# Designing a minibinder against dynein light chain

The target was dynein light chain from Branchiostoma.

Target sequence: MAAVKQAVKDLFQSDDSSDPGDVKVNIKQCEMPDDMKDHAVATAKPLVAEKKPHKDIASALKKEFDGKYEPTFVCIVGTDFGSSITHTKDCFIYMYMNKTAIMLFKV

Starting minibinder: GEDDPFELSLPLGDALGLPVSFVLESPDVVPVVDKEANLIRFRAKDKSPEARAELRRAHEAFAREIEAARAQ

All structures and effects described here came from computation, not from experiment.

## The binder's strands and the loop at position 35

The first variant changed the binder's phenylalanine 22 to tyrosine, valine 32 to aspartate and glutamate 65 to leucine. The starting design had no reliable placement on the target, so these residues had no known partners. Predicted binding was reduced. The variant could not be placed either, leaving no contacts to explain why.

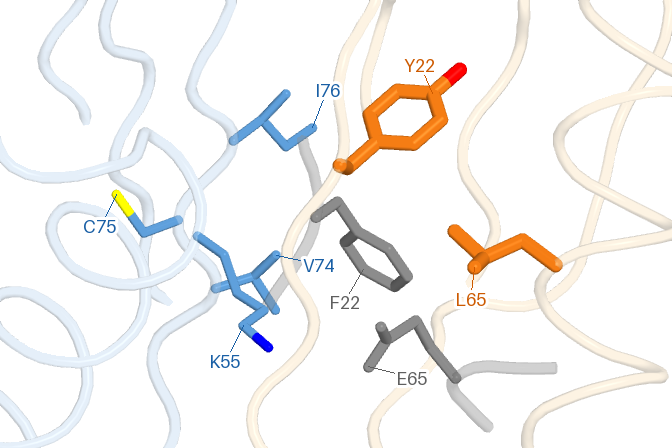
Phenylalanine 22 to tyrosine and glutamate 65 to leucine near target Lys55 and Val74 to Ile76, with old side chains gray, new ones orange and target residues blue. In every panel, a dashed line is a polar contact in that particular model; the discussion ignores those that don't recur across predictions.

Again from the starting design, proline 11 went to aspartate and lysine 35 to leucine. Predicted binding improved greatly, and this variant became the template for further mutations. Asp11 found no consistent partner, while Leu35 rested against target Thr88 and Phe105 and made a backbone hydrogen bond with target His87. An aromatic surface plausibly suited leucine better than charged lysine, though neither mutation was tested alone.

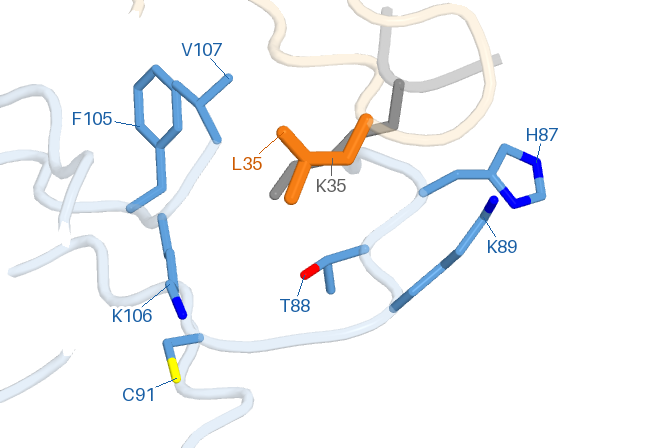
Lysine 35 to leucine near target His87, Thr88 and Phe105.

The next variant combined leucine 16 to alanine, leucine 24 to phenylalanine, proline 27 to isoleucine and leucine 35 to isoleucine. Besides the contacts of Leu35, Leu16 had touched target Thr72 and Val107, and Pro27 had grazed target Asp80. Leu24 had lain against target Phe81, its backbone bonded to target Val77 and Thr79. Predicted binding fell sharply, and no dependable complex emerged. Reshaping several hydrophobic contacts at once may have spoiled the fit.

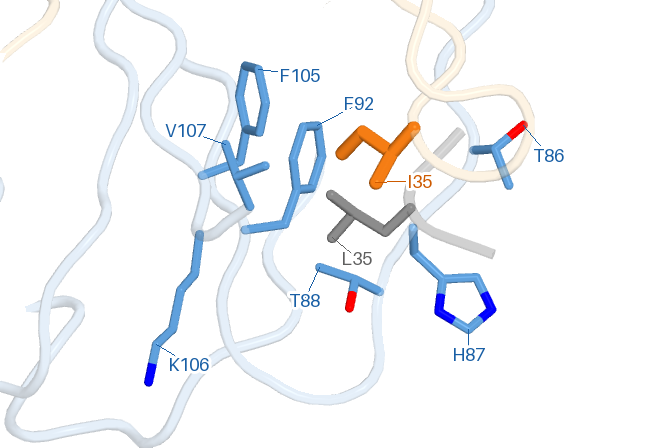
Leucine 35 to isoleucine near target His87, Thr88 and Phe105.

## The central strand and the loop before it

Valine 23 to serine was paired with glutamate 25 to tyrosine. Val23 had nestled against His54 and Lys55 in the target's helix, and Glu25 had hydrogen-bonded to target His54 and Thr79. The result was a large reduction in predicted binding, with no trustworthy placement. Serine offers less nonpolar surface and tyrosine cannot mimic a carboxylate, so either could have been responsible.

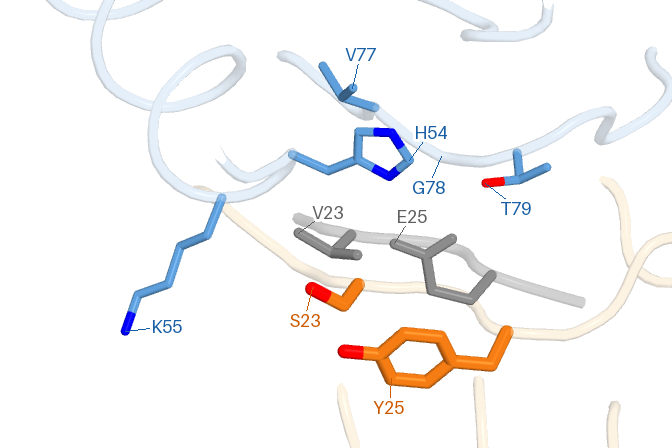
Valine 23 to serine and glutamate 25 to tyrosine, overlaid on the earlier pose near target His54, Lys55 and Thr79.

Glycine 17 to threonine altered a loop residue that had only brushed target Thr72. Predicted binding was greatly reduced, and the binder lost its defined position. Glycine can adopt backbone angles that other residues resist, and the loop may have needed that freedom.

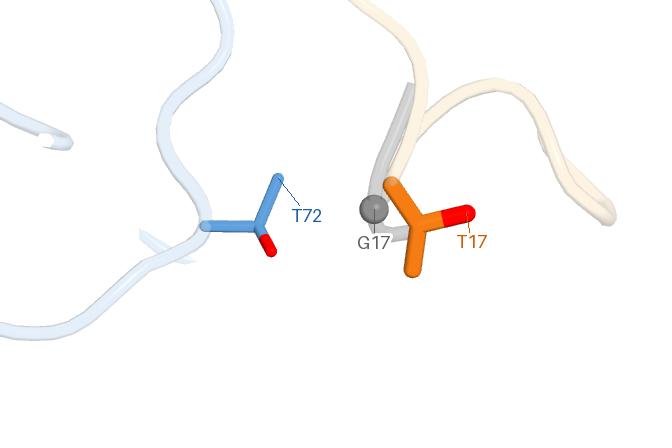
Glycine 17 to threonine beside target Thr72.

Leucine 18 to isoleucine replaced a residue whose backbone had hydrogen-bonded to target Lys62. Predicted binding dropped steeply, leaving the complex uncertain. A backbone contact does not explain this sensitivity to the side chain; perhaps leucine's shape helped organize the loop.

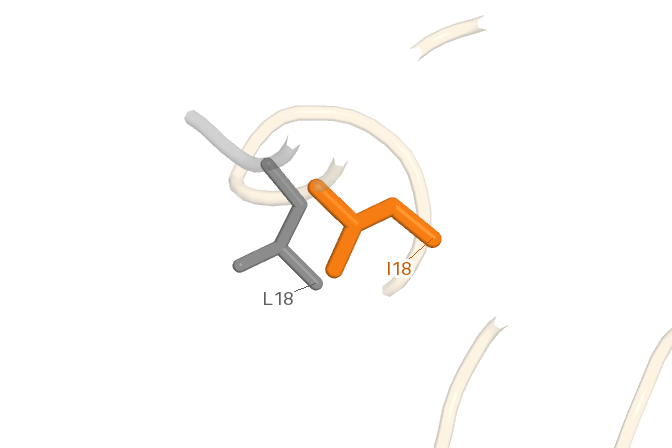
Leucine 18 to isoleucine, overlaid on the earlier pose, with no target residue close enough to draw.

Alanine 15 to valine enlarged a residue that had lightly touched target Thr72. Predicted binding improved, making this the new template. Val15 also reached target Val74 and Val107, again lightly. Elsewhere, the binder's Val33 gained contact with target Met103, while Leu35 lost its bond to target His87. A little extra hydrophobic bulk probably helped seat the loop.

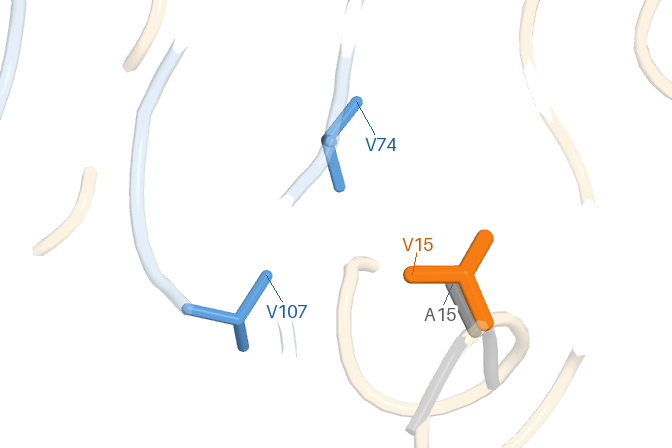
Alanine 15 to valine near target Val74 and Val107.

Glycine 17 to asparagine came with phenylalanine 22 to isoleucine. In this template, the Gly17 backbone had bonded to target Thr72. Phe22 had covered target Val74 and Ile76 and paired its backbone with target Cys75 and Val77, as neighboring strands do in a sheet. Predicted binding was much reduced, and no clear arrangement remained. Losing glycine again was one likely cause, and losing the broad aromatic ring another.

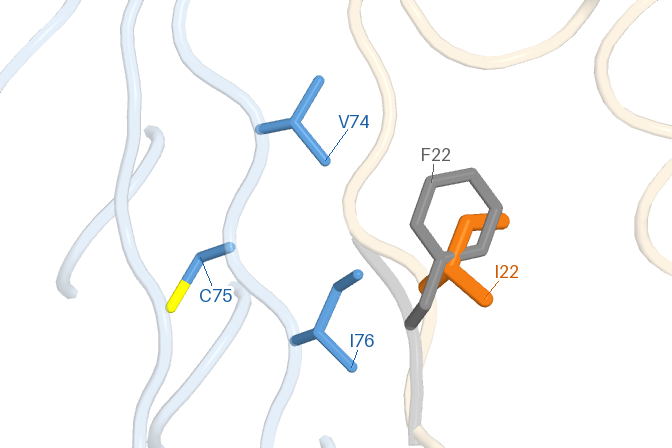
Phenylalanine 22 to isoleucine beside target Val74, Cys75 and Ile76.

Another variant joined glycine 17 to serine with valine 20 to tryptophan. Gly17 had held its bond to target Thr72, and Val20 had skimmed target Lys62. Predicted binding declined heavily. Ser17 made no lasting contact, and Trp20 reached no new partner. Despite some added packing nearby, the binder's Leu18, Ser21 and Glu25 lost hydrogen bonds to target Lys62, Lys55 and Thr79, respectively, suggesting that the whole segment had shifted.

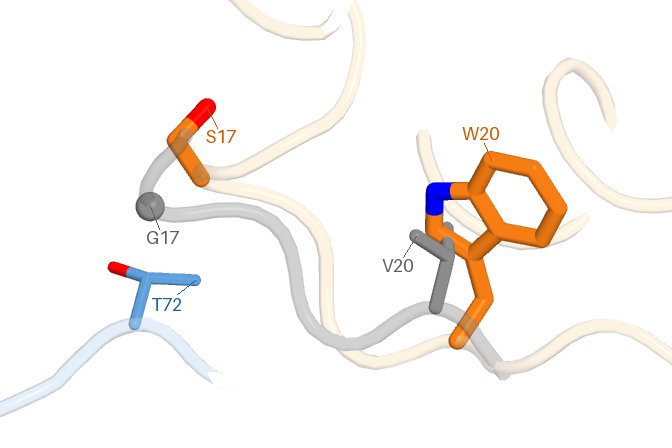
Glycine 17 to serine and valine 20 to tryptophan, with target Thr72.

## The binder's helix and the rim of the interface

Asparagine 38 to lysine was combined with three mutations in the binder's helix: glutamate 54 to arginine, arginine 57 to glutamate and alanine 63 to lysine. Only Asn38 had touched the target, faintly, at Val107. Predicted binding improved, and all four were carried forward. None of the new residues held a stable contact. The binder's Pro31 gained a backbone bond with target Ser84, while Ser21 and Ile40 lost contacts with target Lys55 and Phe105, respectively. The contacts did not explain the gain, which may have been indirect.

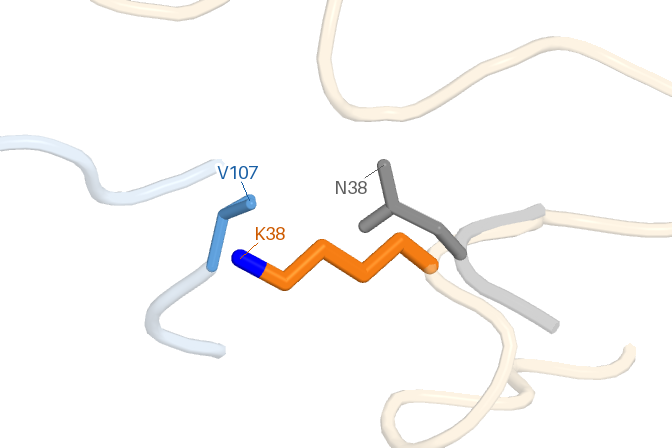
Asparagine 38 to lysine near target Val107.

Valine 15 to isoleucine, proline 19 to aspartate, glutamate 25 to aspartate and phenylalanine 62 to isoleucine formed the next variant. Val15 had grazed target Thr72, Val74 and Val107, and Pro19 target Lys62. Glu25 had bridged target His54 and Thr79, and the binder's Phe62 had leaned on target Ile76. Predicted binding was reduced. Asp19 formed a salt bridge with target Lys63, but Asp25 kept only target His54, Ile15 missed target Val107, and Ile62 lost its partner. The binder's Pro31 and Val33 also lost backbone bonds to target Ser84 and Thr86. Shorter reach at positions 25 and 62 may have outweighed the new salt bridge.

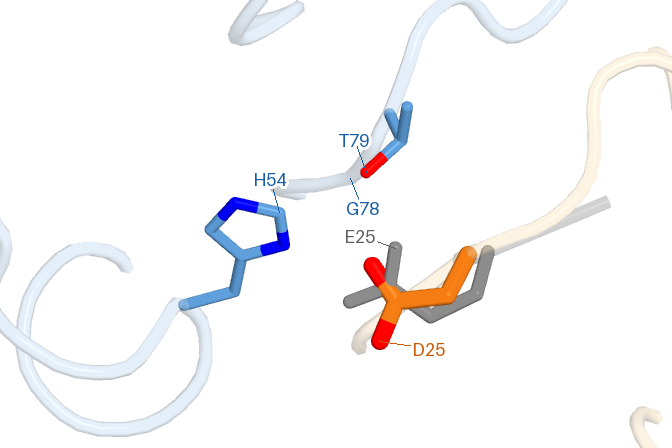
Glutamate 25 to aspartate near target His54, Gly78 and Thr79.

Valine 23 to leucine, serine 26 to tyrosine and glutamate 65 to glycine were made together. Val23 had sat against target His54 and Lys55, Ser26 had brushed target Thr79 and Phe81, and Glu65 had formed a salt bridge with target Lys55. Predicted binding suffered a large reduction, and the placement became unreliable. The larger side chains may have crowded the site, while glycine removed a charge and tends to weaken helices.

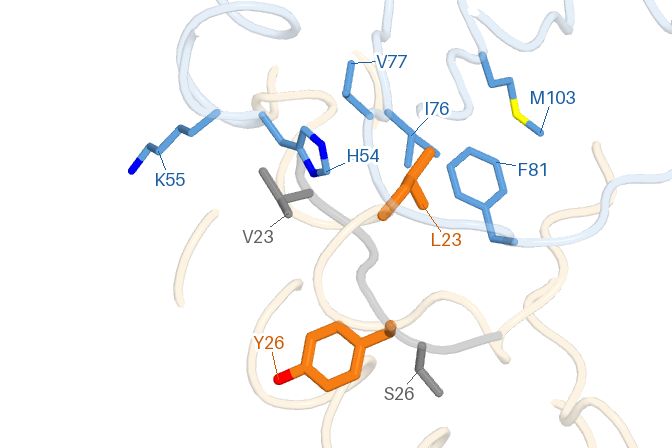
Valine 23 to leucine and serine 26 to tyrosine, overlaid on the earlier pose near target His54, Lys55 and Phe81.

## The hydrophobic surface around target Phe81 and Val107

Leucine 16 to tyrosine accompanied proline 31 to serine. Leu16 had contacted target Val107, while Pro31 had fitted against target Phe81 and Met103 and bonded to the target's Ser84 backbone. Predicted binding was strongly reduced. Tyr16 lay against target Thr72 instead, and Ser31 made only a backbone bond with target Gly82. The binder's Leu35 also traded target Thr88 for Ile85. Giving up hydrophobic packing at both mutated sites was a plausible cause.

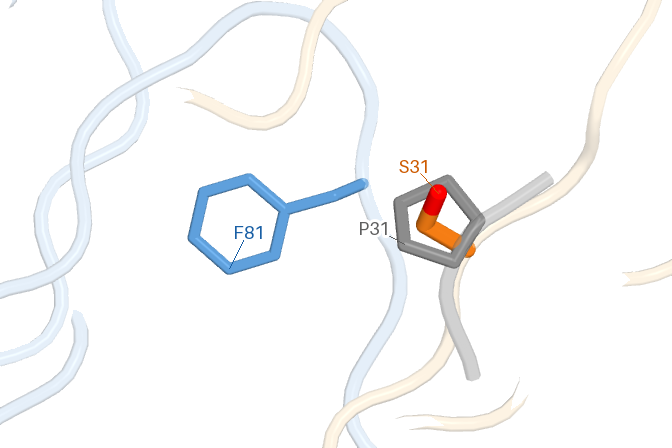
Proline 31 to serine near target Phe81, with the old binder overlaid on the new pose.

The following variant carried serine 9 to aspartate, phenylalanine 22 to glutamate, proline 31 to glutamate and leucine 39 to valine. Ser9 and Leu39 had no regular partners, whereas Phe22 had covered target Val74 and Ile76, and Pro31 target Phe81 and Met103. Predicted binding fell a long way, with no credible complex. Burying carboxylates against nonpolar surfaces is costly, making the glutamates the likeliest causes.

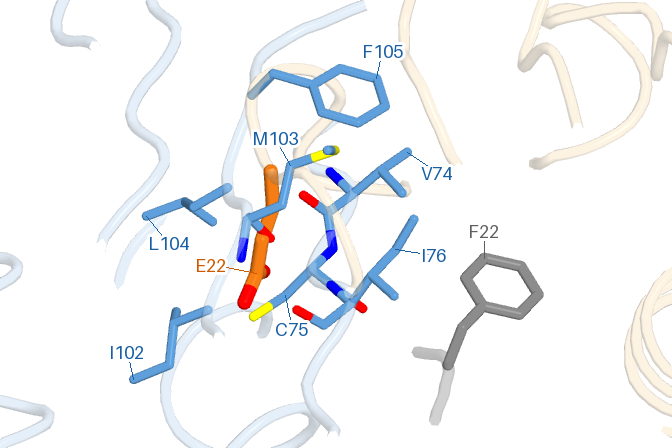
Phenylalanine 22 to glutamate, overlaid on the earlier pose near target Val74, Ile76 and Met103.

Phenylalanine 22 to glutamate and proline 31 to glutamate then appeared with aspartate 11 to tyrosine and leucine 35 to proline. Asp11 had lacked a consistent partner, and Leu35 had rested on target Thr88 and Phe105. Again predicted binding was greatly reduced and the placement unresolved. The repeat strengthened the case against the glutamates without separating them, and proline may also have distorted the loop at position 35.

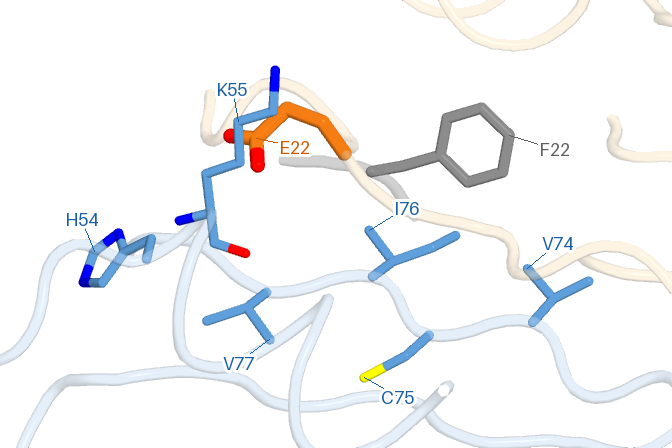
Phenylalanine 22 to glutamate, overlaid on the earlier pose near target Val74, Cys75 and Ile76.

## The target's helix and the nearby binder residues

Phenylalanine 6 to leucine, proline 19 to glutamate and lysine 47 to proline were introduced together. Only Pro19 had met the target, lightly, at Lys62. Predicted binding improved, and the variant became the template. Leu6 and Pro47 made no persistent contacts. Glu19 lay along target Lys63 but also near the like-charged target Asp66. The neighboring lysines may have favored an acid, yet Asp19 had appeared in a weaker-ranked variant, and neither acid was tested alone.

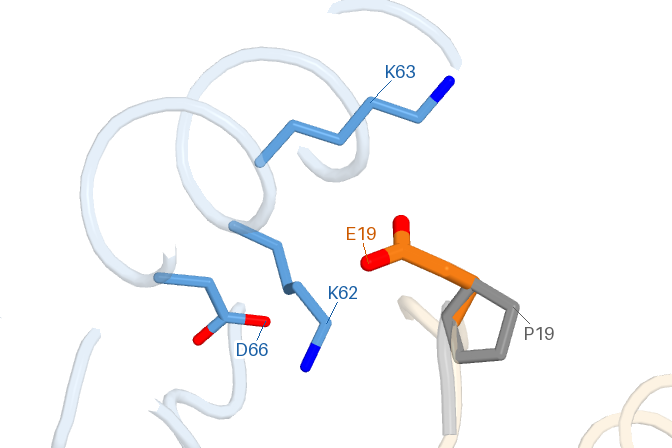
Proline 19 to glutamate near target Lys62, Lys63 and Asp66.

Leucine 18 to aspartate revisited the residue whose backbone had bonded to target Lys62. A large reduction in predicted binding followed, and the binder could not be placed reliably. Since isoleucine had fared similarly, the loop seemed to need leucine's particular shape, possibly for packing within the binder.

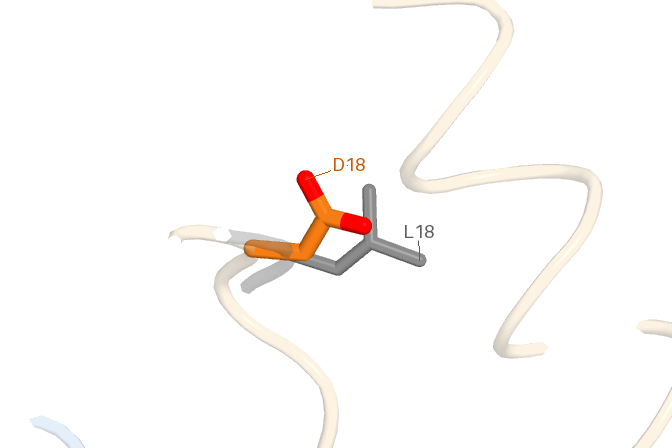
Leucine 18 to aspartate, with no target residue close enough to draw.

Leucine 16 to aspartate was paired with valine 29 to methionine. Leu16 had touched target Val107, and Val29 had shared a backbone bond with target Gly82. Predicted binding was markedly reduced. Met29 kept that bond, whereas Asp16 left target Val107 and hydrogen-bonded to target Thr72. The binder's Glu19 also lost its packing against target Lys63. A polar contact perhaps could not replace leucine's hydrophobic one, although position 16 was never changed alone.

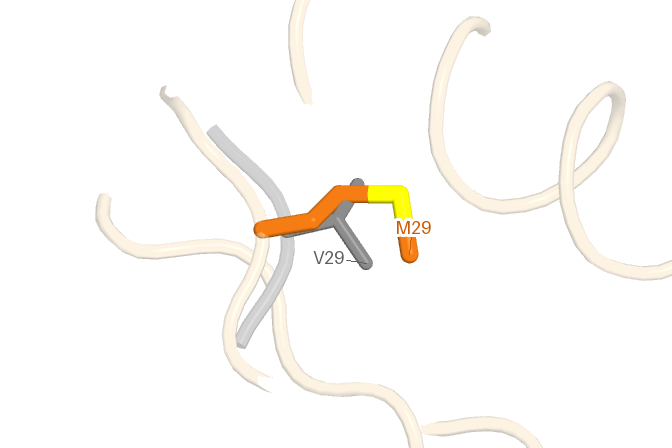
Valine 29 to methionine, with no target residue close enough to draw.

Valine 23 to tryptophan enlarged the side chain lying against target His54 and Lys55. Predicted binding decreased sharply. Trp23 kept both partners, and the binder's Glu19 gained a salt bridge with target Lys63, but Glu25 lost its hydrogen bonds to target Thr79. The bulky ring probably displaced the end of the strand. With the serine and leucine variants, this suggested a site sized for valine.

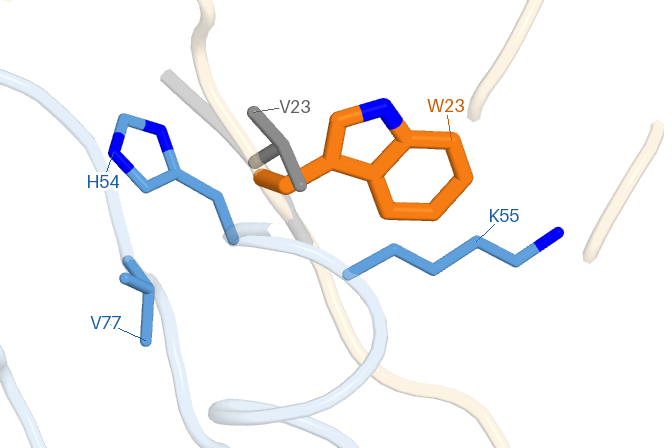
Valine 23 to tryptophan near target His54, Lys55 and Val77.

## What the target wants from a binder

The best design was the template that acquired Leu6, Glu19 and Pro47. It also retained Asp11, Val15, Leu35, Lys38, Arg54, Glu57 and Lys63. Its predicted binding was greatly improved over the start, and its interface was modelled with confidence.

Final sequence: GEDDPLELSLDLGDVLGLEVSFVLESPDVVPVVDLEAKLIRFRAKDPSPEARARLREAHEAFKREIEAARAQ

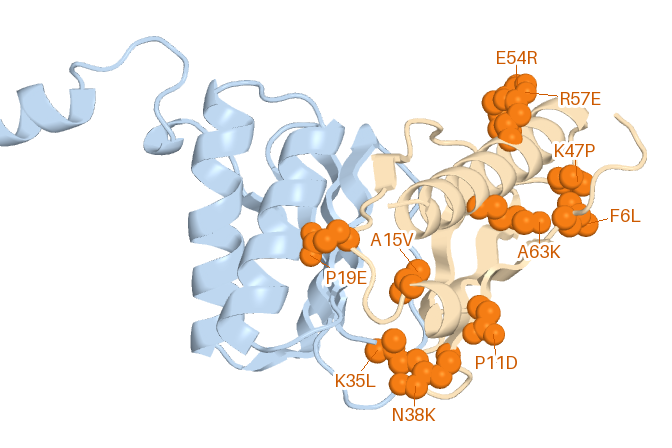
The final complex, with the target pale blue, the binder pale orange and side chains that differ from the start as orange spheres.

The predictions favored a binder held by backbone pairing: its Phe22 and Leu24 with target Cys75, Val77 and Thr79, and its Val29 and Val33 with target Gly82 and Thr86. Around this frame, they favored well-fitted hydrophobic side chains. The binder's Phe22 covered target Val74 and Ile76, with its Phe62 also on Ile76. Its Leu24 and Pro31 met target Phe81, and its Leu12, Leu16, Val33 and Leu35 shared the target surface formed by Phe92, Phe105 and Val107.

Along the target's helix, the models preferred a compact valine at binder position 23, a glutamate at 25 long enough to reach both target His54 and Thr79, and a glutamate at 65 paired with target Lys55. In the binder's loop, they favored Val15, Gly17 and Leu18.

The predictions argued most directly against replacing Gly17 or Leu18, or putting a bulky ring at position 23. Evidence from combined mutations also disfavored polar or charged residues at binder positions 16, 22 and 31, and a shorter acid at 25. A new salt bridge did not rescue predicted binding in variants that lost hydrogen bonds along the binder's strands.